Fitting a nanobody to a loop on holo-[acyl-carrier-protein] synthase

A surface loop rich in proline, phenylalanine and valine poses a mixed chemical problem. Its side chains are greasy, its exposed backbone is polar, and charged residues lie close by. A binder has to cover the hydrocarbon without stranding polar groups away from water. That is the problem at this site on holo-[acyl-carrier-protein] synthase from Exiguobacterium sp., and the binder is a nanobody. Every structure here is predicted, and every outcome is inferred from those predictions rather than measured.

Target sequence: MIVGIGVDIVELDRMARSMKQPRFLKRLLTDAEYELSQQYPLPRQIEFVSGRFAAKEAYAKAIGTGIAHGLSWRHIEILPDETGRPVMTAPFVGKIHVSISHSQTYAIAQVILEEEGHHVSS

Starting nanobody: QWQLVESGGGLVQAGGSLRLSCTASGFSAGIHTMGWYRQTAGNEREWVAFISDADFTNYADSVKGRFTISRDNAKNTVYLQMNSLKPEDTAVYYCAAKGRGYGDTSWGQGTPVTVSS

Predicted starting complex, target first:
């Protein structure tokens, strides 16, 4: 059962400006995400960071709290699996689905929170 | 995959308190998120509260201010302190745990809670 959905869109140029701030990436990204981002040339870094920003905002909308009330950007992590598909780890006990896309101008992400069907044998 | 064992359920009068415990054991790396669900007969299971490995907590609206979730990482245990209990809180309470990445949620067998008026 779907119990939450969120979507967010961000301009790459806005993100590029934010990335000029010396501590911005470390506030937004987990250590693993940061290390991965540093292996890209700058245009790809901007896409990567924009996608993570959008995905984390989408998660916060889906869970219903926003990035506030004790929820930090670094509580949410998106890393590729072995096939390169983004996989989100974040505070939720059900399944978290994430999809990220970008153009030359925007990054967009969608998050779906799904509770699995559950029958406990007694 | 973790094995989850709940305890602390029982019968309590309205206005009273109970503390549920759930202890996890298993074969995989650490749990990222643990939580509680509850289910009444003939209804779908509803989430109650969850807590992450960074102590981020969230609660269902129906229990905010009355229930508190906490954890003890040394014991792989999560607690649900249930105060100001109401008859509507009567249910089987299930512990749930999820690790990092994509994977299935592990579930306990449930502990019944009955709140009498």
């Amino acid at each position: 059962m779907i119990v939450g959905i969120g979507v967010d869109i961000v301009e790459l140029d806005r993100m590029a400006r934010s990335m000029k701030q010396p501590r911005f990436l470390k506030r937004l990204l987990t250590d693993a995400e940061y290390e991965l981002s540093q292996q890209y040339p700058l245009p790809r870094q901007i896409e990567f960071v924009s996608g993570r920003f959008a995905a984390k905002e989408a998660y916060a909308k889906a869970i219903g709290t926003g990035i506030a009330h004790g929820l930090s950007w670094r509580h949410i992590e998106i890393l590729p699996d072995e096939t390169g598909r983004p996989v989100m780890t974040a505070p939720f006990v059900g399944k978290i689905h994430v999809s990220i896309s970008h153009s030359q101008t925007y990054a967009i992400a969608q998050v779906i929170l799904e509770e699995e069907g559950h029958h406990v044998s007694s | 995959q973790w094995q989850l064992v709940e305890s602390g359920g029982g019968l309590v009068q309205a206005g009273g308190s109970l503390r549920l415990s759930c202890t996890a054991s298993g074969f995989s790396a650490g749990i990222h998120t643990m939580g509680w669900y509850r289910q009444t007969a003939g209804n779908e299971r509803e989430w109650v509260a969850f807590i992450s490995d960074a102590d981020f907590t969230n609660y269902a609206d129906s229990v905010k201010g009355r229930f508190t979730i906490s954890r003890d990482n040394a014991k792989n245990t999560v607690y649900l302190q249930m105060n100001s209990l109401k008859p509507e809180d009567t249910a089987v309470y299930y512990c749930a745990a999820k690790g990092r990445g994509y994977g299935d949620t592990s579930w306990g067998q449930g502990t019944p809670v009955t709140v009498s008026s």

Residues are numbered sequentially along each chain, not by an antibody scheme. At the start, the nanobody's binding loops (CDR1, CDR2 and CDR3) and its framework residue Y37 gather around the target stretch from T89 to G94. Each trial mutates the baseline, meaning the best design so far, and is compared with it.

Trial 1. With G101N/D104R in CDR3, the modelled interface deteriorates sharply. In the baseline, G101 makes a backbone hydrogen bond to target T89, and D104 forms a salt bridge with target K95. The variant has no reliable pose, so any cause is a guess: asparagine may distort the loop, or arginine may repel the lysine.

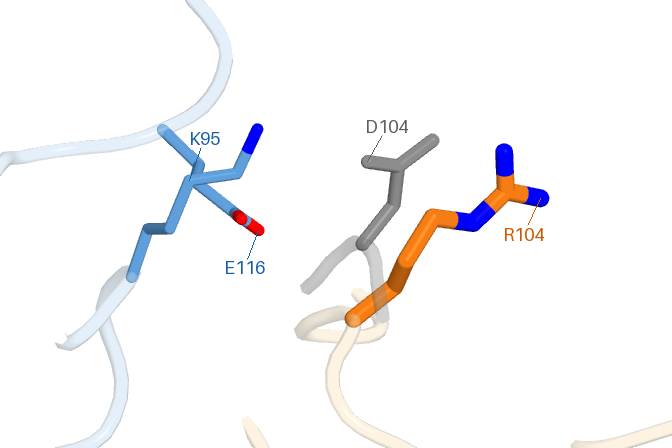
D104R beside target K95 and E116, with the old side chain gray, the new one orange and target residues blue. The close-ups each come from a single predicted structure, whose polar contacts are dashed; the description keeps to bonds found in a majority of the models.

Trial 2. M34E/D104H is expected to hurt. M34 in CDR1 only grazes target V93, but this position usually points into a nanobody's core, where a charge would be costly. Histidine also removes the negative charge facing target K95. The new contacts are too uncertain to separate these possibilities.

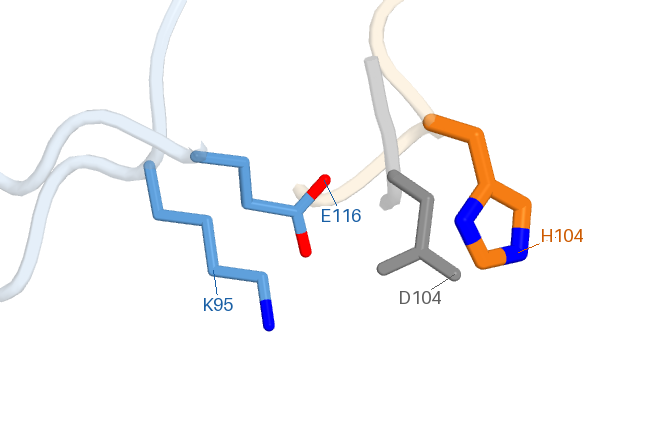
D104H near target K95 and E116.

Trial 3. T33S/G103R/T105V makes the modelled interface much worse, leaving no trustworthy pose. T33 in CDR1 nestles against target P91, F92 and V93, and serine lacks its methyl group. In CDR3, arginine adds bulk where G103 skims target E116, and valine cannot make T105's hydrogen bond to the target V93 backbone. Any of these could contribute.

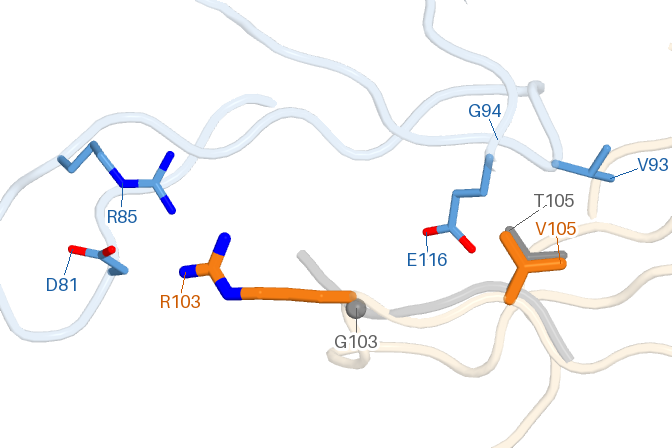
T105V and G103R laid onto the baseline pose, with target R85, V93, G94 and E116.

Trial 4. T33A/F50W is expected to hurt badly. T33 and the CDR2 residue F50 both touch target P91, and F50 also reaches target I63. Shrinking one while enlarging the other plausibly spoils the fit around the proline, though the variant cannot be placed with confidence.

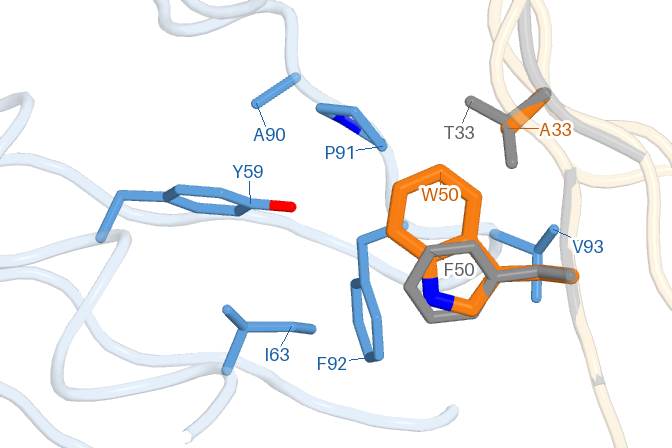
F50W and T33A overlaid on the baseline pose, near target I63, P91, F92 and V93.

Trial 5. Under F50V/A96F/G101Q, the modelled interface deteriorates severely, and no clear pose emerges. Valine removes the ring lying against target I63 and P91, phenylalanine may crowd the spot where A96 in CDR3 meets target V93, and the glycine beside target T89 again acquires a side chain.

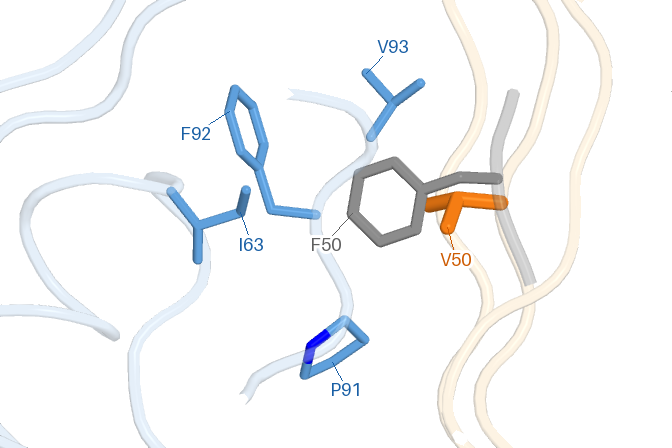
F50V with target I63, P91, F92 and V93.

Trial 6. T33I/G101A brings another large predicted loss. Isoleucine may be too big for the threonine's place against target P91, F92 and V93. Alternatively, even alanine may restrict the backbone that bonds to target T89. Without a dependable pose, both remain possible.

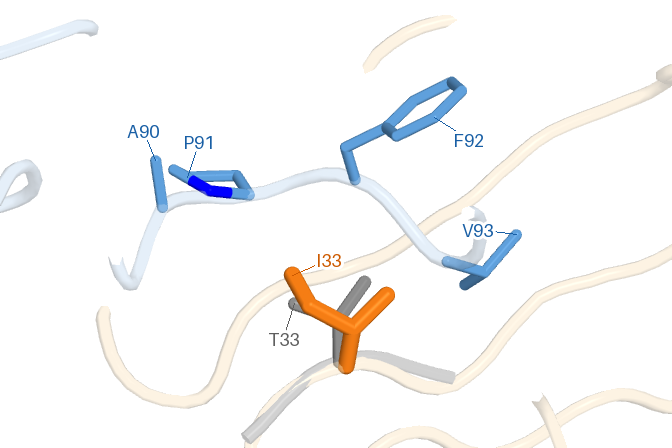
T33I superimposed on the baseline pose, beside target P91, F92 and V93.

Trial 7. T33V/M34Y leaves the modelled interface about level, and the baseline stays. Valine, close to threonine in shape, keeps the contacts with target P91, F92 and V93, suggesting that size matters more here than the hydroxyl. Y34 only brushes target V93, as methionine does. Elsewhere, binder K98 gains a hydrogen bond to the target G94 backbone, while some packing and binder R100's salt bridge with target E77 disappear.

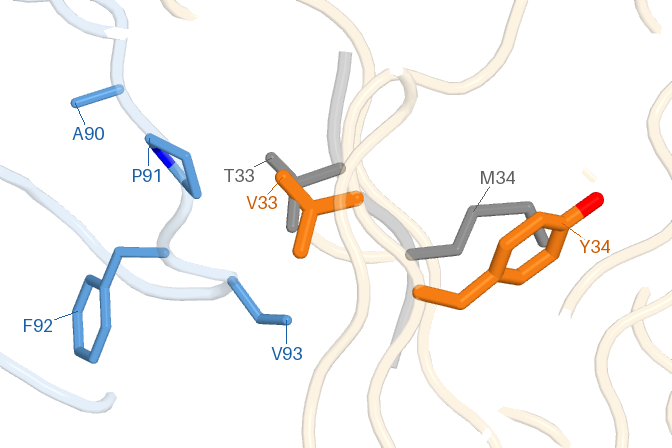
T33V and M34Y alongside target A90, P91, F92 and V93.

Trial 8. T33F/K98V/R100N is expected to hurt a great deal. Phenylalanine puts a large ring at position 33. In CDR3, valine shortens the side chain lying along target V93 and G94, and asparagine gives up the charge paired with target E77. The variant finds no convincing placement, and the blame cannot be divided.

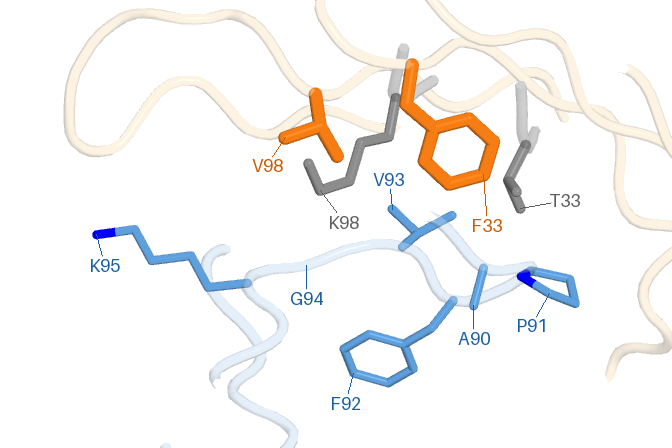
K98V and T33F with the target stretch from A90 to K95.

Trial 9. With A54E/F56Y in CDR2, the modelled interface improves greatly, and this becomes the baseline. A54 hardly reaches target H75, whereas the longer glutamate rests against it and forms a hydrogen bond. Tyrosine preserves the ring's packing on target G70, L71 and P91, though here it drops the contact with H75. The new polar pairing is an appealing explanation, but neither mutation is tested alone.

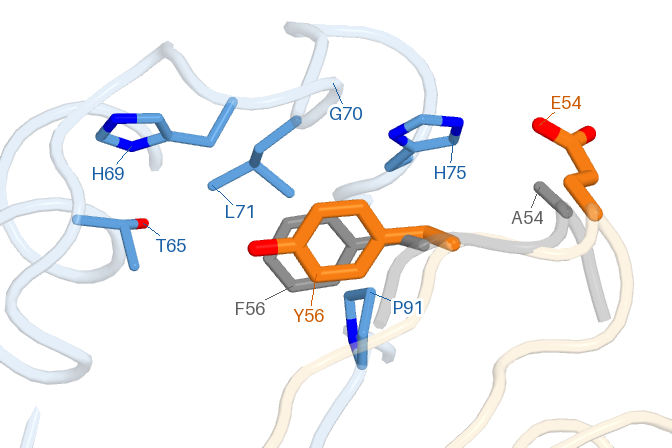
F56Y and A54E among target G70, L71, H75 and P91.

Trial 10. K98Q/T105V sets the modelled interface far back. Glutamine trades the lysine's packing on target V93 and G94 for a hydrogen bond to the G94 backbone. Valine makes the opposite trade, losing the bond to the target V93 backbone and touching V93 and E116. The lysine's long hydrocarbon stem may be missed, but with hydrogen bonds also gained elsewhere, the contacts do not readily explain so large a drop.

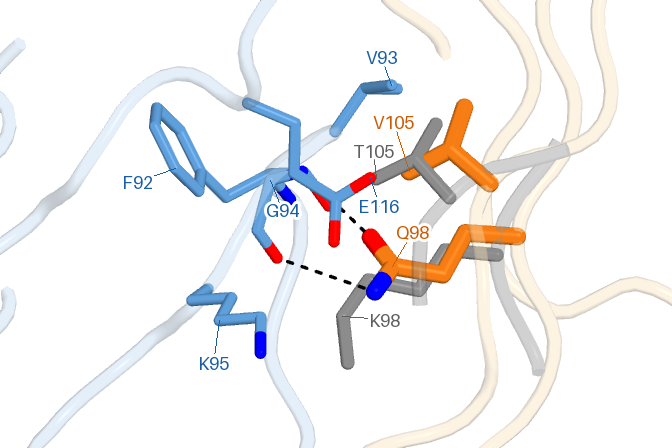
K98Q and T105V next to target V93, G94 and E116.

Trial 11. M34I/G101Y/D104Y is expected to hurt severely. Alongside a conservative change in CDR1, it puts bulky rings in place of the glycine bonded to target T89 and the aspartate paired with target K95. CDR3 may no longer fit, although there is no reliable pose to confirm it.

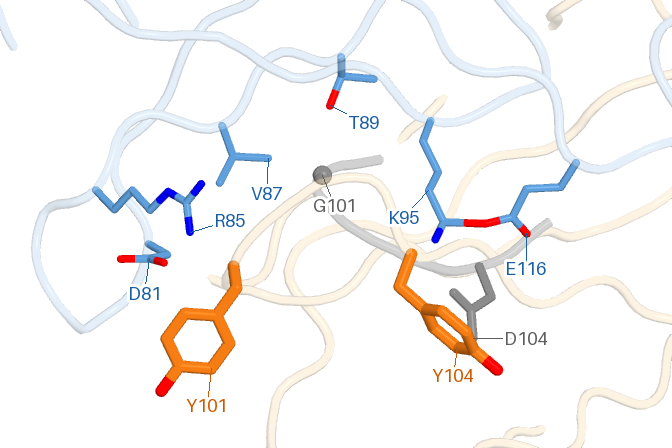
D104Y and G101Y with target V87, T89, K95 and E116.

Trial 12. A29G/T57A/T105V is expected to help, and all three mutations join the baseline. Positions 29 in CDR1 and 57 in CDR2 have no consistent target contact before or after. V105 packs against target V93 in place of threonine's hydrogen bond, and binder D104 loses its salt bridge with target K95. These contacts leave the gain largely unexplained. Still, valine is evidently acceptable in this setting, which casts suspicion on K98Q in trial 10, and the salt bridge appears dispensable.

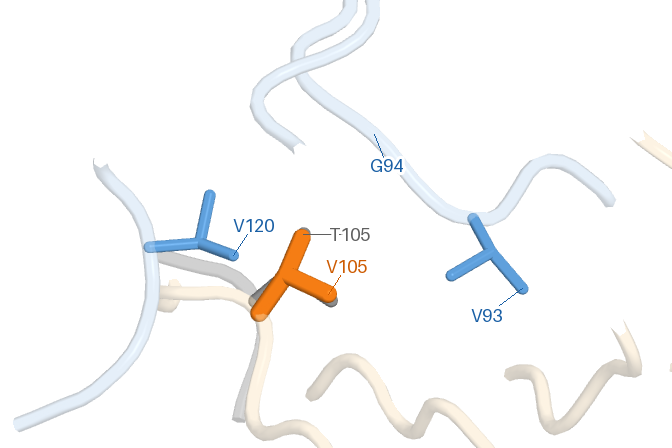
T105V near target V93, G94 and V120.

Trial 13. After F50W/Y56I/N58T, all in CDR2, the modelled interface deteriorates steeply and the pose becomes uncertain. Tryptophan may overfill F50's place against target I63, P91 and F92, while isoleucine removes the flat ring covering target G70, L71, H75 and P91. N58 has only glancing contact with target I63 and T65 to lose.

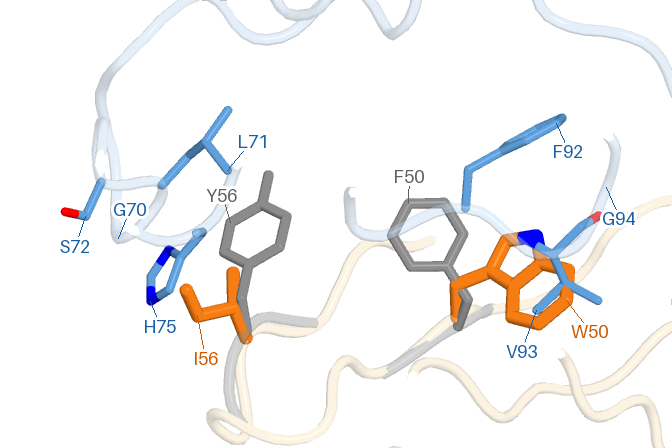
Y56I and F50W placed on the baseline pose, with target G70, L71, H75 and F92.

Trial 14. T33V/Y56E is expected to hurt heavily, and yields no credible pose. Since T33V is tolerated in trial 7, the likelier cause is Y56E, which puts a charge where an aromatic ring lies against target L71 and P91.

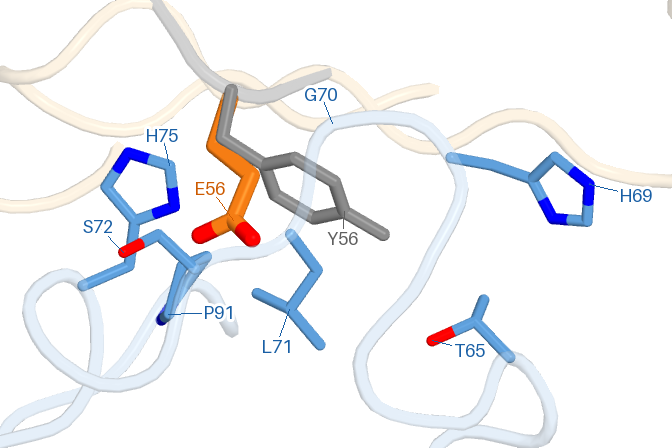
Y56E laid over the baseline pose, among target G70, L71, H75 and P91.

Trial 15. Y56L/N58F/Y102I leaves the modelled interface far poorer. Leucine still touches target G70, L71 and H75 but loses P91, while F58 now packs against target I63, T65 and P91. In CDR3, I102 keeps the tyrosine's contact with target V87. Binder E54 regains a hydrogen bond to target H75, but binder Y37 loses its bond to target E115. The added contacts apparently do not compensate for what is disturbed.

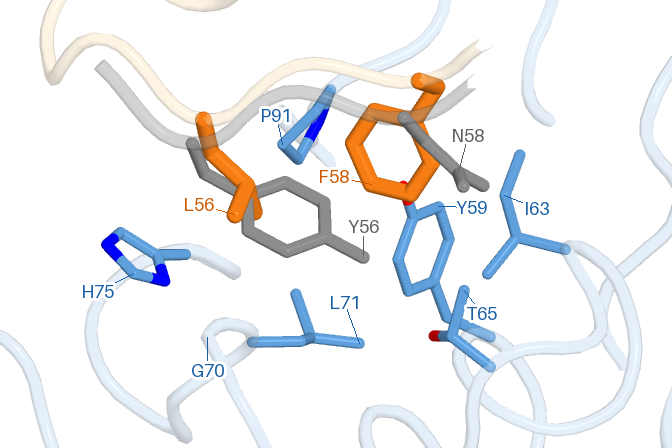
Y56L and N58F beside target I63, T65, L71, H75 and P91.

Trial 16. With H32S/G101H, the modelled interface deteriorates drastically. Serine is probably too small to replace H32 of CDR1 across target T89, A90 and P91, and histidine burdens the glycine position next to T89. No dependable pose shows which matters more.

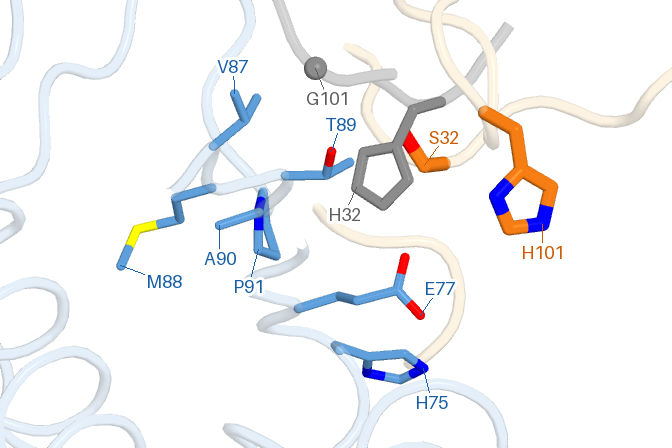
H32S and G101H with target V87, T89, A90 and P91.

The best design is the one from trial 12, carrying A29G/A54E/F56Y/T57A/T105V. Its modelled interface is far better than the starting one, though predicted with only moderate confidence.

Final nanobody: QWQLVESGGGLVQAGGSLRLSCTASGFSGGIHTMGWYRQTAGNEREWVAFISDEDYANYADSVKGRFTISRDNAKNTVYLQMNSLKPEDTAVYYCAAKGRGYGDVSWGQGTPVTVSS

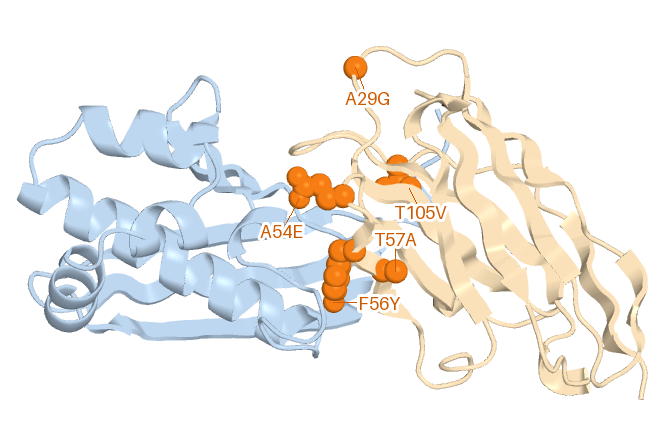
The final complex, with the target pale blue, the binder pale orange and side chains that differ from the start as orange spheres.

The predictions favor a binder that fits closely around target P91, F92 and V93. On the nanobody, that means rings at H32, F50 and Y56, a small branched residue such as threonine or valine at 33, and Y37 and V105 against target V93. Around this center, the favored design sets E54 against target H75, K98 along target G94 and R100 opposite target E77, with hydrogen bonds from Y37 to target E115 and from G101 to target T89.

The predictions disfavor resizing binder positions 33 or 50, removing the ring at 56, and replacing K98, G101 or D104, even though the last does not keep its salt bridge. Each warning rests on mutations made in combination. The best-supported approach is to preserve the snug, largely aromatic center and the glycine in CDR3, and to seek polar partners at the rim.